# Side chains at the interface of a minibinder and a DUF4873 protein

The surface we are studying consists of a short helix bearing a tryptophan, a loop leucine just before it, and a neighbouring stretch of strand and loop. It belongs to our target, a DUF4873 domain-containing protein from Streptomyces, and a 93-residue minibinder covers it with its second and third helices. All structures and binding outcomes here are computed predictions, not laboratory measurements.

Target sequence: MTDTYEGPATLVIGTEETAVMAVLHAPGGGTAPGNWTGTVQADGLQTSFWPAVQSGGVEIRMPDGRRGTAQIDMDAESGNATVSGTGPAPF

Starting binder: EGRRRRLAQIAELQRRQRELAGFVARALARVTNPARRAELQQIAKYAEQFAGLLGRTKDAVEKGLDPEQSDRDIAIVRKFLRIMMAEAKELAA

Here is the predicted structure of the unmutated complex.
Amino acid sequence: MTDTYEGPATLVIGTEETAVMAVLHAPGGGTAPGNWTGTVQADGLQTSFWPAVQSGGVEIRMPDGRRGTAQIDMDAESGNATVSGTGPAPF
Amino acid sequence: EGRRRRLAQIAELQRRQRELAGFVARALARVTNPARRAELQQIAKYAEQFAGLLGRTKDAVEKGLDPEQSDRDIAIVRKFLRIMMAEAKELAA
């Protein structure tokens, strides 16, 4: 059992997918909805997060196919994005 | 007054959006690397979406509609214009 994930993931917004490097945390195991948060950094342009921020939500797909839902916001100075889970942790 | 402040913020962002769009257009005239060109084109696409959003936000503010949503849209566009200009400059370098 792990309460932390660090590695590649995919942000999915409709038909668009964005490859990211994610650092996610789920204190206490993450089974409760919304009990996980983290940061993501895009492999390419950080502008690729625009559709997710505009929609107010995103799906995160793990390498093993598990999926989680989250809200996403941008830090204007660093350009990194933060995610706040809205359902169970996908890791 | 909050309406006057919001309209001033929108006007500044509209100016920054035009500066970004112009910069990207000039970069596309010179940059030949296909991957860099594709990324510049993505920025141009989103910059054009910002022009539309800022226009709708201006209309809403002028009508006194939904000031909380207008403040969120202003903040989000400001963040992304800053990011996009920095990325465009790196791609054109």
């Amino acid at each position: 059992m792990t309460d932390t994930y660090e590695g590649p993931a995919t942000l999915v917004i409709g038909t668009e997918e964005t490859a990211v490097m994610a650092v996610l945390h789920a204190p206490g195991g993450g089974t409760a909805p919304g009990n996980w948060t983290g940061t993501v950094q895009a492999d390419g342009l950080q502008t690729s997060f625009w559709p997710a921020v505009q929609s107010g939500g995103v799906e995160i797909r793990m390498p093993d196919g598990r999926r989680g839902t989250a809200q996403i916001d941008m830090d204007a100075e660093s350009g990194n994005a933060t995610v706040s889970g809205t359902g169970p942790a996908p890791f | 007054e909050g309406r006057r402040r919001r309209l001033a913020q929108i006007a500044e962002l509209q100016r920054r959006q035009r500066e970004l769009a112009g910069f990207v257009a000039r970069a596309l005239a010179r940059v030949t690397n296909p991957a860099r060109r594709a990324e510049l084109q993505q920025i141009a696409k989103y910059a054009e979406q910002f022009a539309g959003l800022l226009g709708r936000t201006k209309d809403a503010v002028e009508k006194g509609l939904d000031p909380e949503q207008s403040d969120r849209d202003i903040a989000i566009v400001r963040k992304f214009l800053r990011i996009m200009m920095a990325e465009a400059k790196e791609l054109a370098a």

On binder helix 2, E39 and I43 meet target L45, while Y46, Q49, F50 and L53 gather around target W50. Binder helix 3 runs from I76, beside target V53, to E87, beside target Q46 and T47. We compare each mutant with the baseline, the best design so far, beginning with the starting binder.

## 1. Y46F

Does Y46F weaken or strengthen the binder's association with the target?

Result: It weakens the predicted association. Binder Y46, on helix 2, rests against target T47, W50 and P51, whereas the mutant cannot be placed reliably. Phenylalanine keeps the ring and lacks only the hydroxyl, which suggests that this polar tip matters.

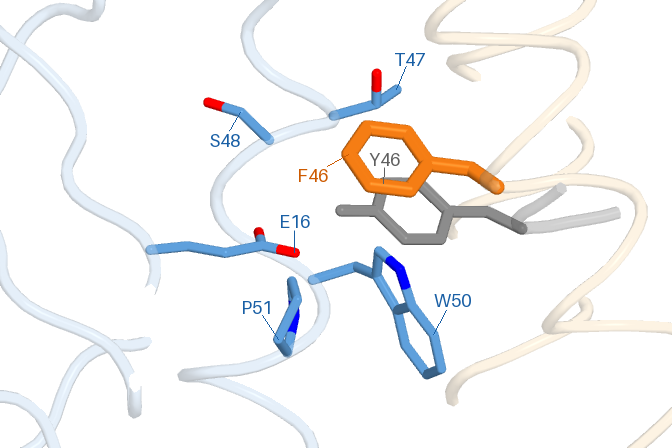
Y46F near target E16, T47, W50 and P51, with the old side chain gray, the new one orange and target residues blue. Only one of the repeated predictions is pictured each time, with dashes for its possible hydrogen bonds; the description keeps to bonds found in a majority of the models.

## 2. Y46F/L53F

Does the Y46F/L53F mutant hold on to the target more tightly?

Result: Seemingly not; its modelled grip loosens. Besides losing the hydroxyl, helix 2 gains a ring where L53 touches target W50, and no dependable binding arrangement emerges. Since Y46F alone also does worse, we learn little about L53F.

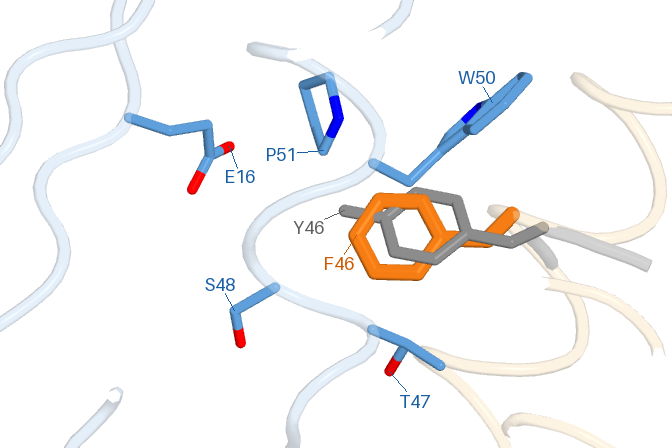
The Y46F mutation of this pair, with target E16, T47, W50 and P51.

## 3. K79L

What effect does K79L have on the binder's affinity for the target?

Result: Predicted affinity increases, and K79L enters the baseline. On helix 3, the lysine forms a salt bridge with target D73 and touches A76. Leucine gives up the bridge and lies against target M74, A76 and G79, a nonpolar patch that may reward burial more than charge pairing. Elsewhere, binder Y46 gains a hydrogen bond to target E16, and binder I83 reaches target Q46.

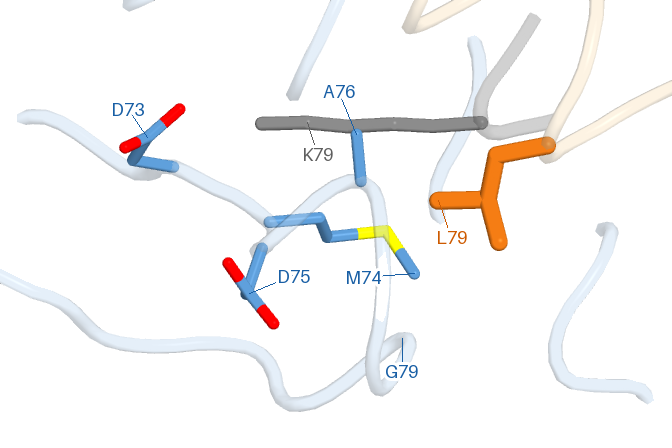
K79L beside target D73, M74, A76 and G79.

## 4. L79D

Is the L79D mutant a weaker or stronger partner for the target?

Result: Far weaker, it appears from the prediction. Aspartate replaces the leucine covering target M74, A76 and G79, and the binder's position becomes uncertain. A short, charged side chain probably covers this patch poorly, and the target's nearby D73 and D75 may repel it.

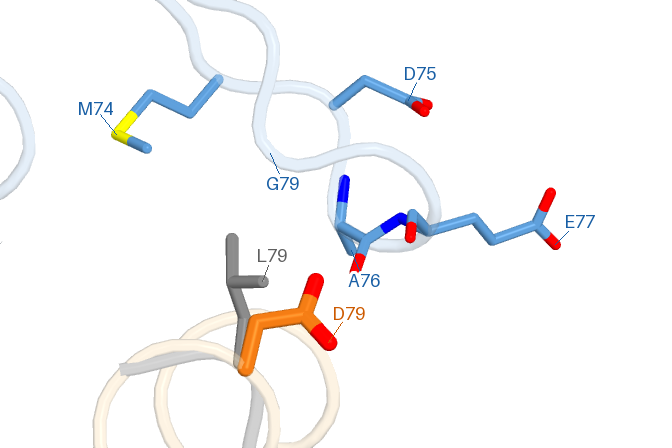
L79D laid onto the earlier design's pose, with target M74, D75, A76 and G79.

## 5. F50L

What would you expect if the binder carried F50L?

Result: Expect stronger binding, probably; F50L joins K79L in the baseline. Both side chains contact target W50 from helix 2. Around that tryptophan, binder Q49 gains a packing contact and binder L53 loses one. The smaller leucine may let the helix settle more comfortably, though the contacts alone do not explain the gain.

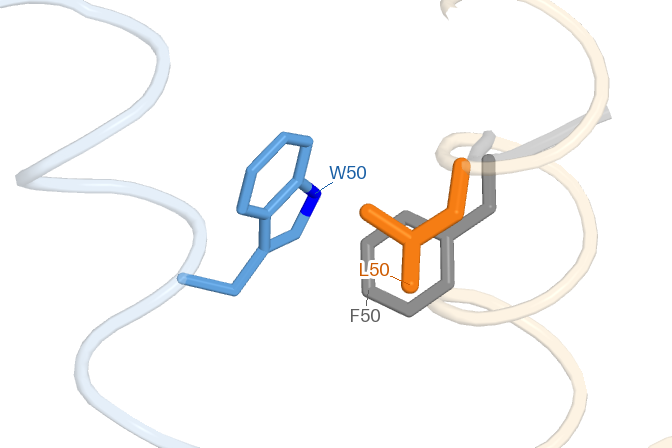
F50L next to target W50.

## 6. L91Y

Would the L91Y mutant bind the target less well than the baseline?

Result: Yes, it is predicted to bind less well. Near the end of helix 3, leucine and tyrosine both touch target L45. The contact is unchanged, so it offers no clear reason for the decline.

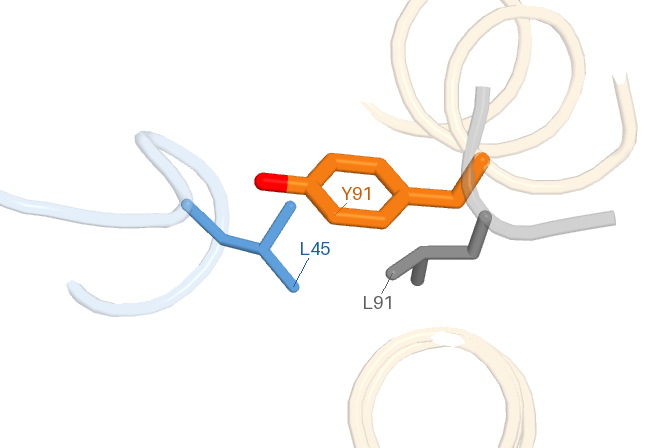
L91Y next to target L45.

## 7. E87T

Does E87T weaken or strengthen the association?

Result: It weakens it, as modelled. From helix 3, E87 lies against target L45 and Q46 and hydrogen-bonds to the backbone of Q46 and T47 and to the T47 side chain. Threonine touches target L45 and T47 but makes none of these bonds, presumably because it is too short.

The neighbours shift too. Binder I83 picks up target T47 and binder M84 picks up target W50, while binder Y46 and F80 lose target T47 and binder L91 loses target L45.

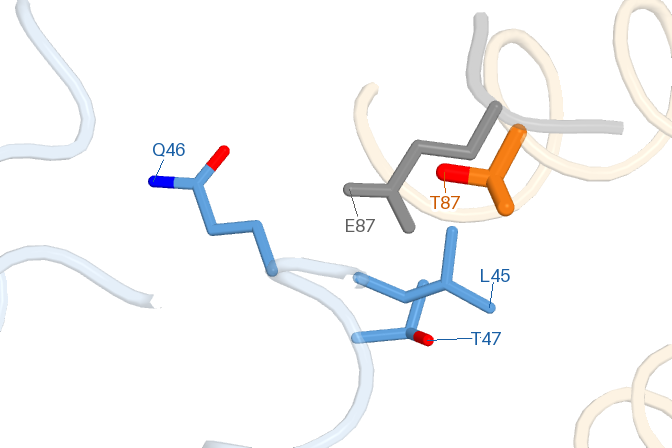
E87T with target L45, Q46 and T47.

## 8. I43S/Y46E

Does the I43S/Y46E mutant grip the target more tightly?

Result: Seemingly not; its predicted grip loosens greatly. In the baseline, binder I43 covers target L45, and binder Y46 bonds to target E16 while lying against T47, W50 and P51. The mutant has no trustworthy placement. Both mutations strip nonpolar surface from helix 2, and glutamate may repel target E16, but we cannot separate their effects.

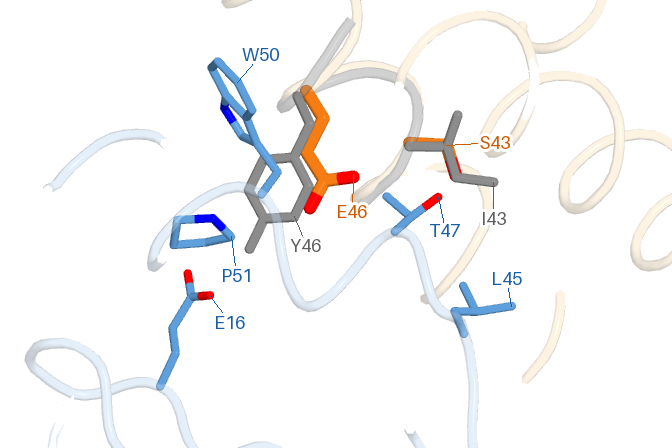
I43S/Y46E laid onto the earlier design's pose, with target E16, L45, T47, W50 and P51.

## 9. E87L

How does E87L affect affinity?

Result: Computed affinity decreases sharply, and the bound arrangement is left in doubt. A leucine side chain cannot make glutamate's hydrogen bonds to target Q46 and T47. Backbone NH groups at the start of a helix often need an acceptor, which may be why glutamate outperforms both leucine and threonine here.

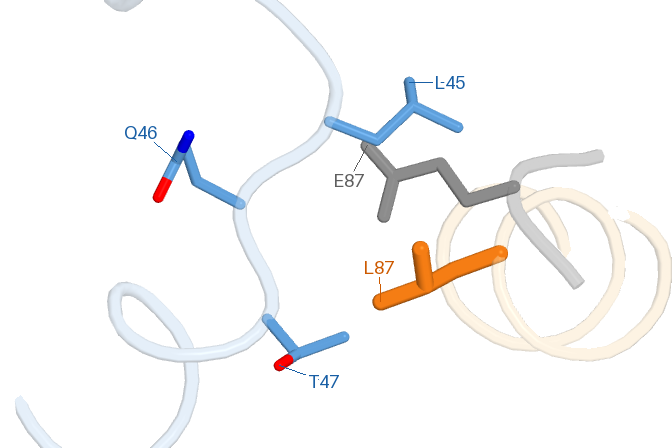
E87L with target L45, Q46 and T47.

## 10. I83L

Does I83L make the binder a weaker or stronger partner?

Result: Weaker, according to the prediction. Either isomer contacts target Q46 from helix 3. With leucine, binder E87 gains packing against target T47, but binder Y46 loses it, and binder L91 leaves target L45. Moving a single branch seems enough to alter how the helices sit.

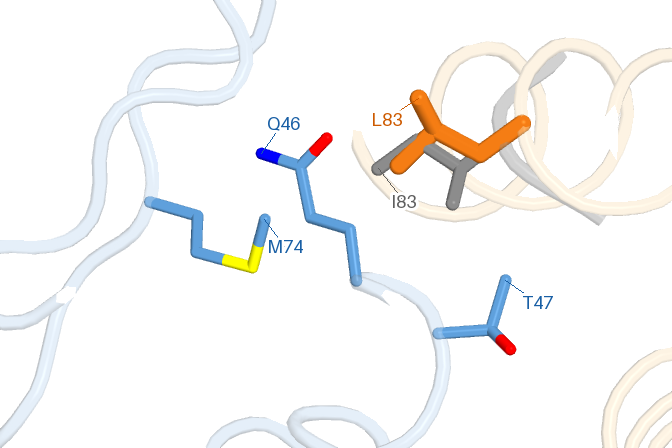
I83L among target Q46, T47 and M74.

## 11. I83Q

What would you expect from I83Q?

Result: Expect much weaker binding, most likely. Glutamine still meets target Q46, and the neighbours gain and lose the same contacts as with leucine. Contacts therefore do not explain the larger drop; the cost of partly burying a polar amide might.

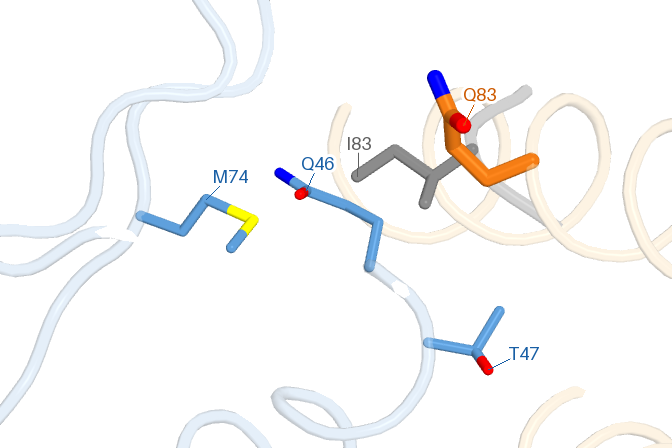
I83Q among target Q46, T47 and M74.

## 12. K45Y/M84T

Would K45Y/M84T bind less well than the baseline?

Result: Yes, far less well in the prediction. Binder K45, on helix 2, forms a salt bridge with target E16, and binder M84, on helix 3, leans on target T47. The mutant removes the charge from one and shortens the other, and where it sits is unclear. Either change, or both, could be responsible.

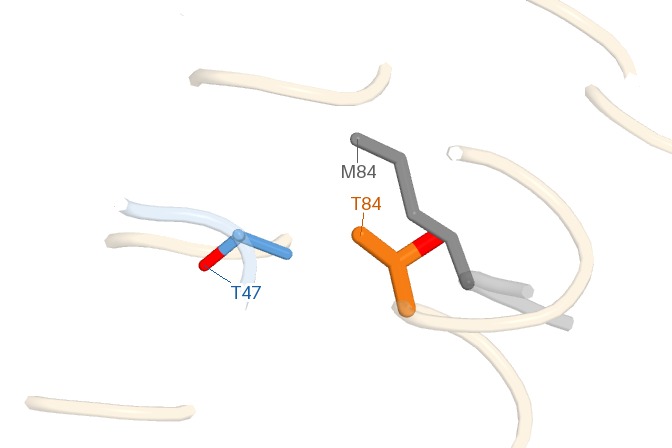
The M84T mutation of this pair, beside target T47.

## 13. E39Y

Does E39Y weaken or strengthen the association with the target?

Result: It does neither; predicted binding is about the same, and the baseline keeps E39. Glutamate and tyrosine both touch target L45 from early in helix 2, suggesting that this contact needs neither a charge nor a ring in particular.

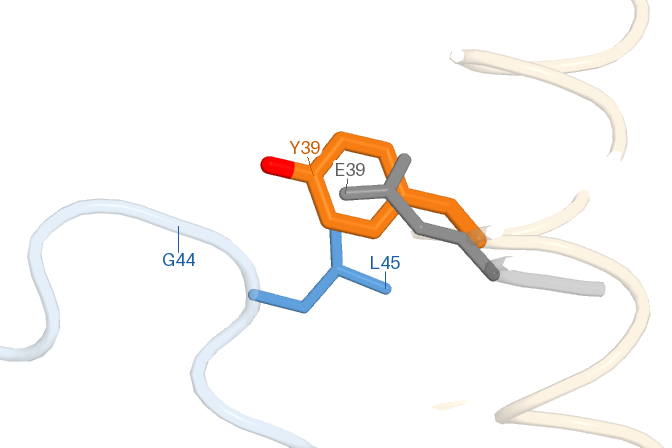
E39Y beside target G44 and L45.

## 14. I83Y/M84I

Does the I83Y/M84I mutant hold the target more tightly?

Result: Seemingly not; its computed hold is far looser. Binder I83 and M84 normally meet target Q46 and T47, respectively, but the mutant yields no reliable complex. A bulky ring beside a stiffer, branched residue may fit poorly against the target helix, although neither mutation is tested alone.

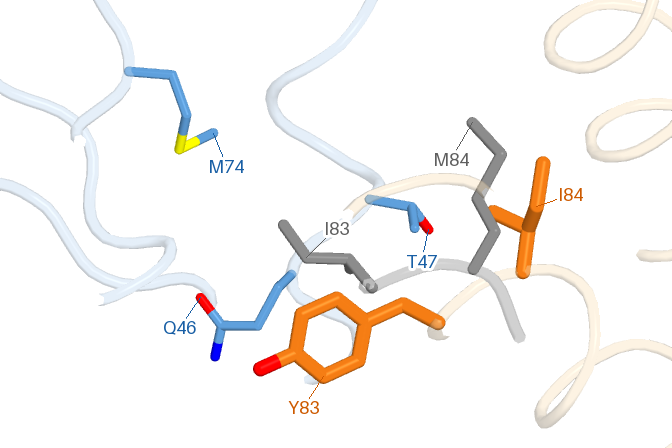
I83Y/M84I with target Q46, T47 and M74.

## 15. I83K

What does I83K do to affinity?

Result: Predicted affinity decreases steeply. Lysine contacts target L45 instead of Q46. Binder I76 gains target M74, but binder R82 and E87 lose their hydrogen bonds to the target backbone at E77 and T47, respectively, and binder L91 loses target L45. Together with leucine and glutamine, lysine suggests that this site favors both the shape and the nonpolar character of isoleucine.

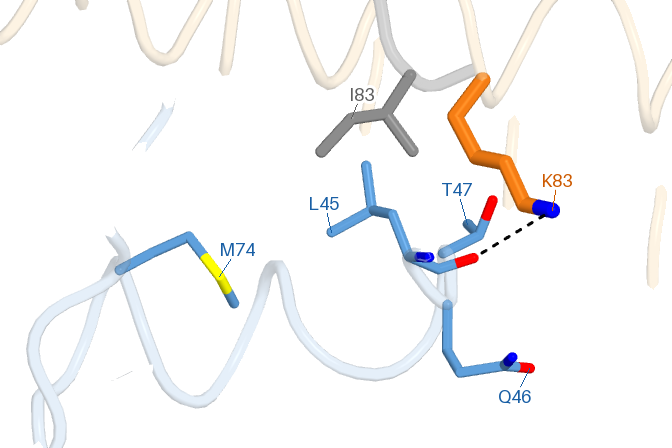
I83K with target L45, Q46, T47 and M74.

## 16. Q42L/L53F

Is the Q42L/L53F mutant a weaker or stronger partner?

Result: Stronger, the prediction indicates, and both helix 2 mutations enter the baseline. Binder L53 only grazes target W50, whereas F53 lies against both W50 and Q54. Binder position 42 stays marginal, brushing target L45 before and L45 and S48 after. Binder I43 also gains target T47, and binder Y46 gains target S48. The ring's longer reach is a plausible explanation, but neither mutation can take sole credit.

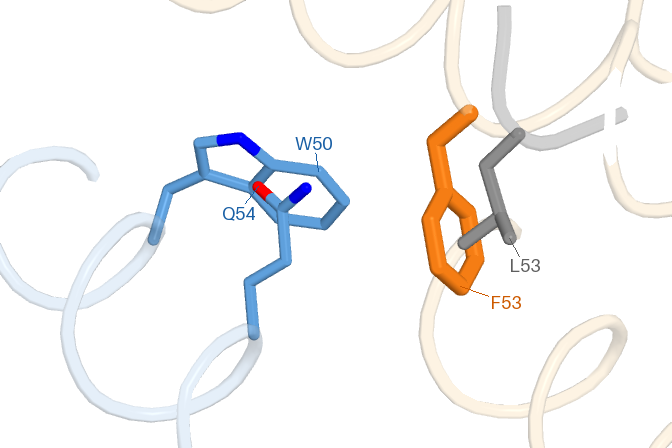
The L53F mutation of this pair, with target W50 and Q54.

## 17. Y46I/E87I

What would you expect if Y46I/E87I were applied to the binder?

Result: Expect far weaker binding, in all likelihood. One isoleucine replaces the ring spanning target T47, S48, W50 and P51, and the other removes the hydrogen bonds to target Q46 and T47. The mutant cannot be positioned with confidence. Both positions are sensitive in single mutants, so both may contribute.

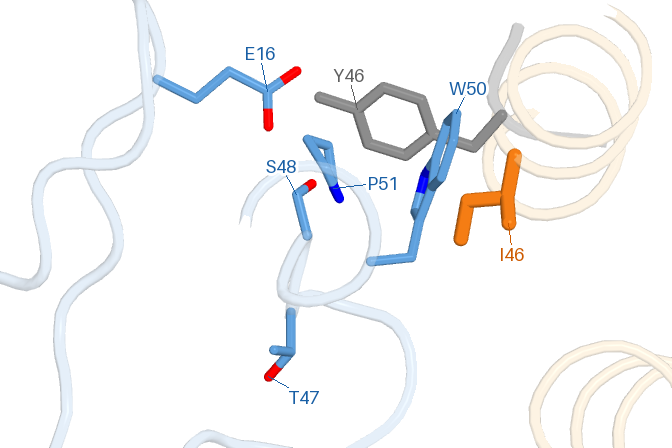
The Y46I mutation of this pair, with target E16, T47, S48, W50 and P51.

## 18. Y46H

Would the Y46H mutant bind less well than the baseline?

Result: Yes, less well, as computed. Histidine keeps tyrosine's contacts with target S48, W50 and P51 and hydrogen-bonds to target E16 and the T47 backbone. However, packing against target T47 disappears both here and at binder I43. The hydrogen bonds apparently do not make up for a smaller ring.

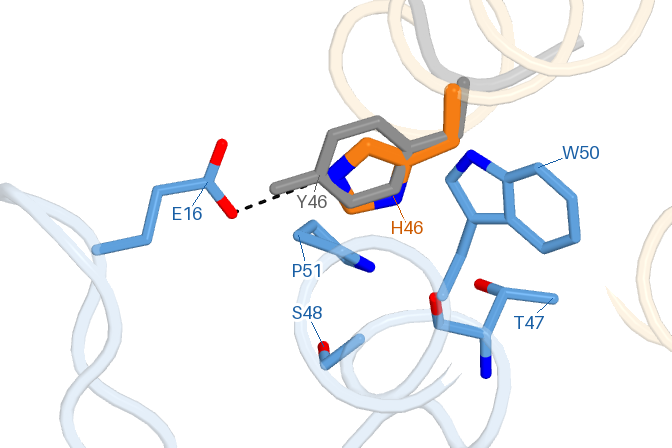
Y46H with target E16, T47, S48, W50 and P51.

## 19. L79F/F80V

Does L79F/F80V weaken or strengthen the association?

Result: It greatly weakens the predicted association, leaving no convincing bound structure. On helix 3, L79 covers target M74, A76 and G79, while binder F80 spans target T47, F49, W50, V53 and M74. Valine probably leaves a gap and phenylalanine may crowd the adjoining patch, but the pair does not tell us which matters more.

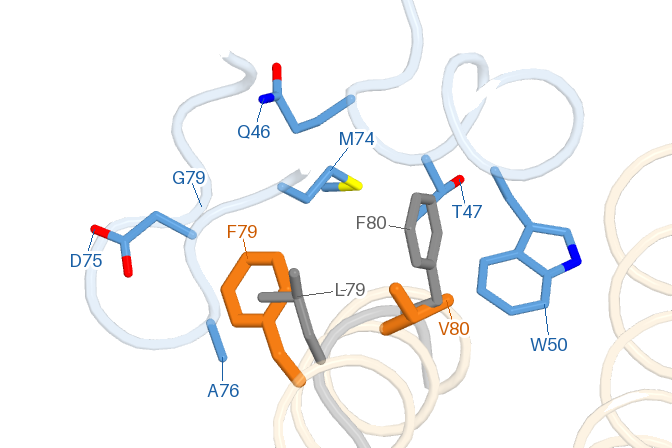
L79F/F80V with target T47, W50, M74, A76 and G79.

## The resulting design

The best design overall is mutant 16, which carries Q42L/F50L/L53F/K79L relative to the start. It is predicted to bind far better than the starting binder, and its interface is modelled with confidence.

Final sequence: EGRRRRLAQIAELQRRQRELAGFVARALARVTNPARRAELQLIAKYAEQLAGFLGRTKDAVEKGLDPEQSDRDIAIVRLFLRIMMAEAKELAA

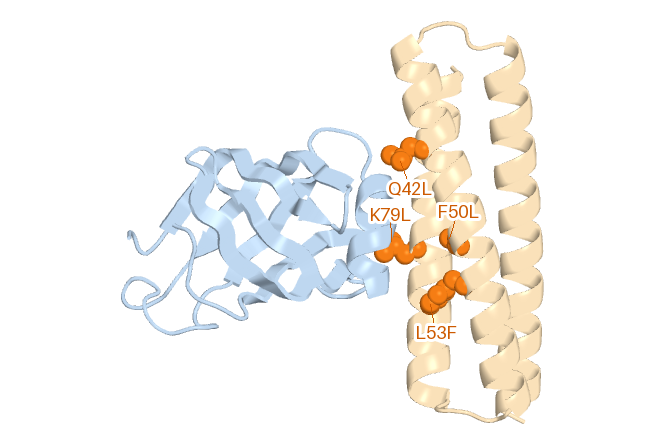
The whole final complex, with the target pale blue, the binder pale orange and the Q42L/F50L/L53F/K79L side chains as orange spheres.

## What does this target want from a binder?

The predictions favor well-fitted nonpolar side chains around target W50 and M74. On the binder, that means leucine at 50 and 79, with F80 spanning both target residues and M84 alongside. F53 extends the cover to target Q54. The evidence for binder F53, F80 and M84 comes only from contacts and paired mutations, as does that for the marginal L42 and for the K45 salt bridge to target E16.

Along the start of the target helix, the predictions favor tyrosine at binder position 46, apparently for both its broad ring and its hydroxyl, isoleucine at 83 for its shape, and glutamate at 87 for its hydrogen bonds to target Q46 and T47. Beside target L45, binder position 91 does better with leucine than tyrosine, while position 39 accepts glutamate or tyrosine.

They argue against charge at binder position 79, especially aspartate, against polar or charged residues at 83, and against trimming Y46 or giving up the carboxylate of E87. Adding nonpolar surface appears to help only where it fits and leaves the hydrogen bonds to the target backbone intact.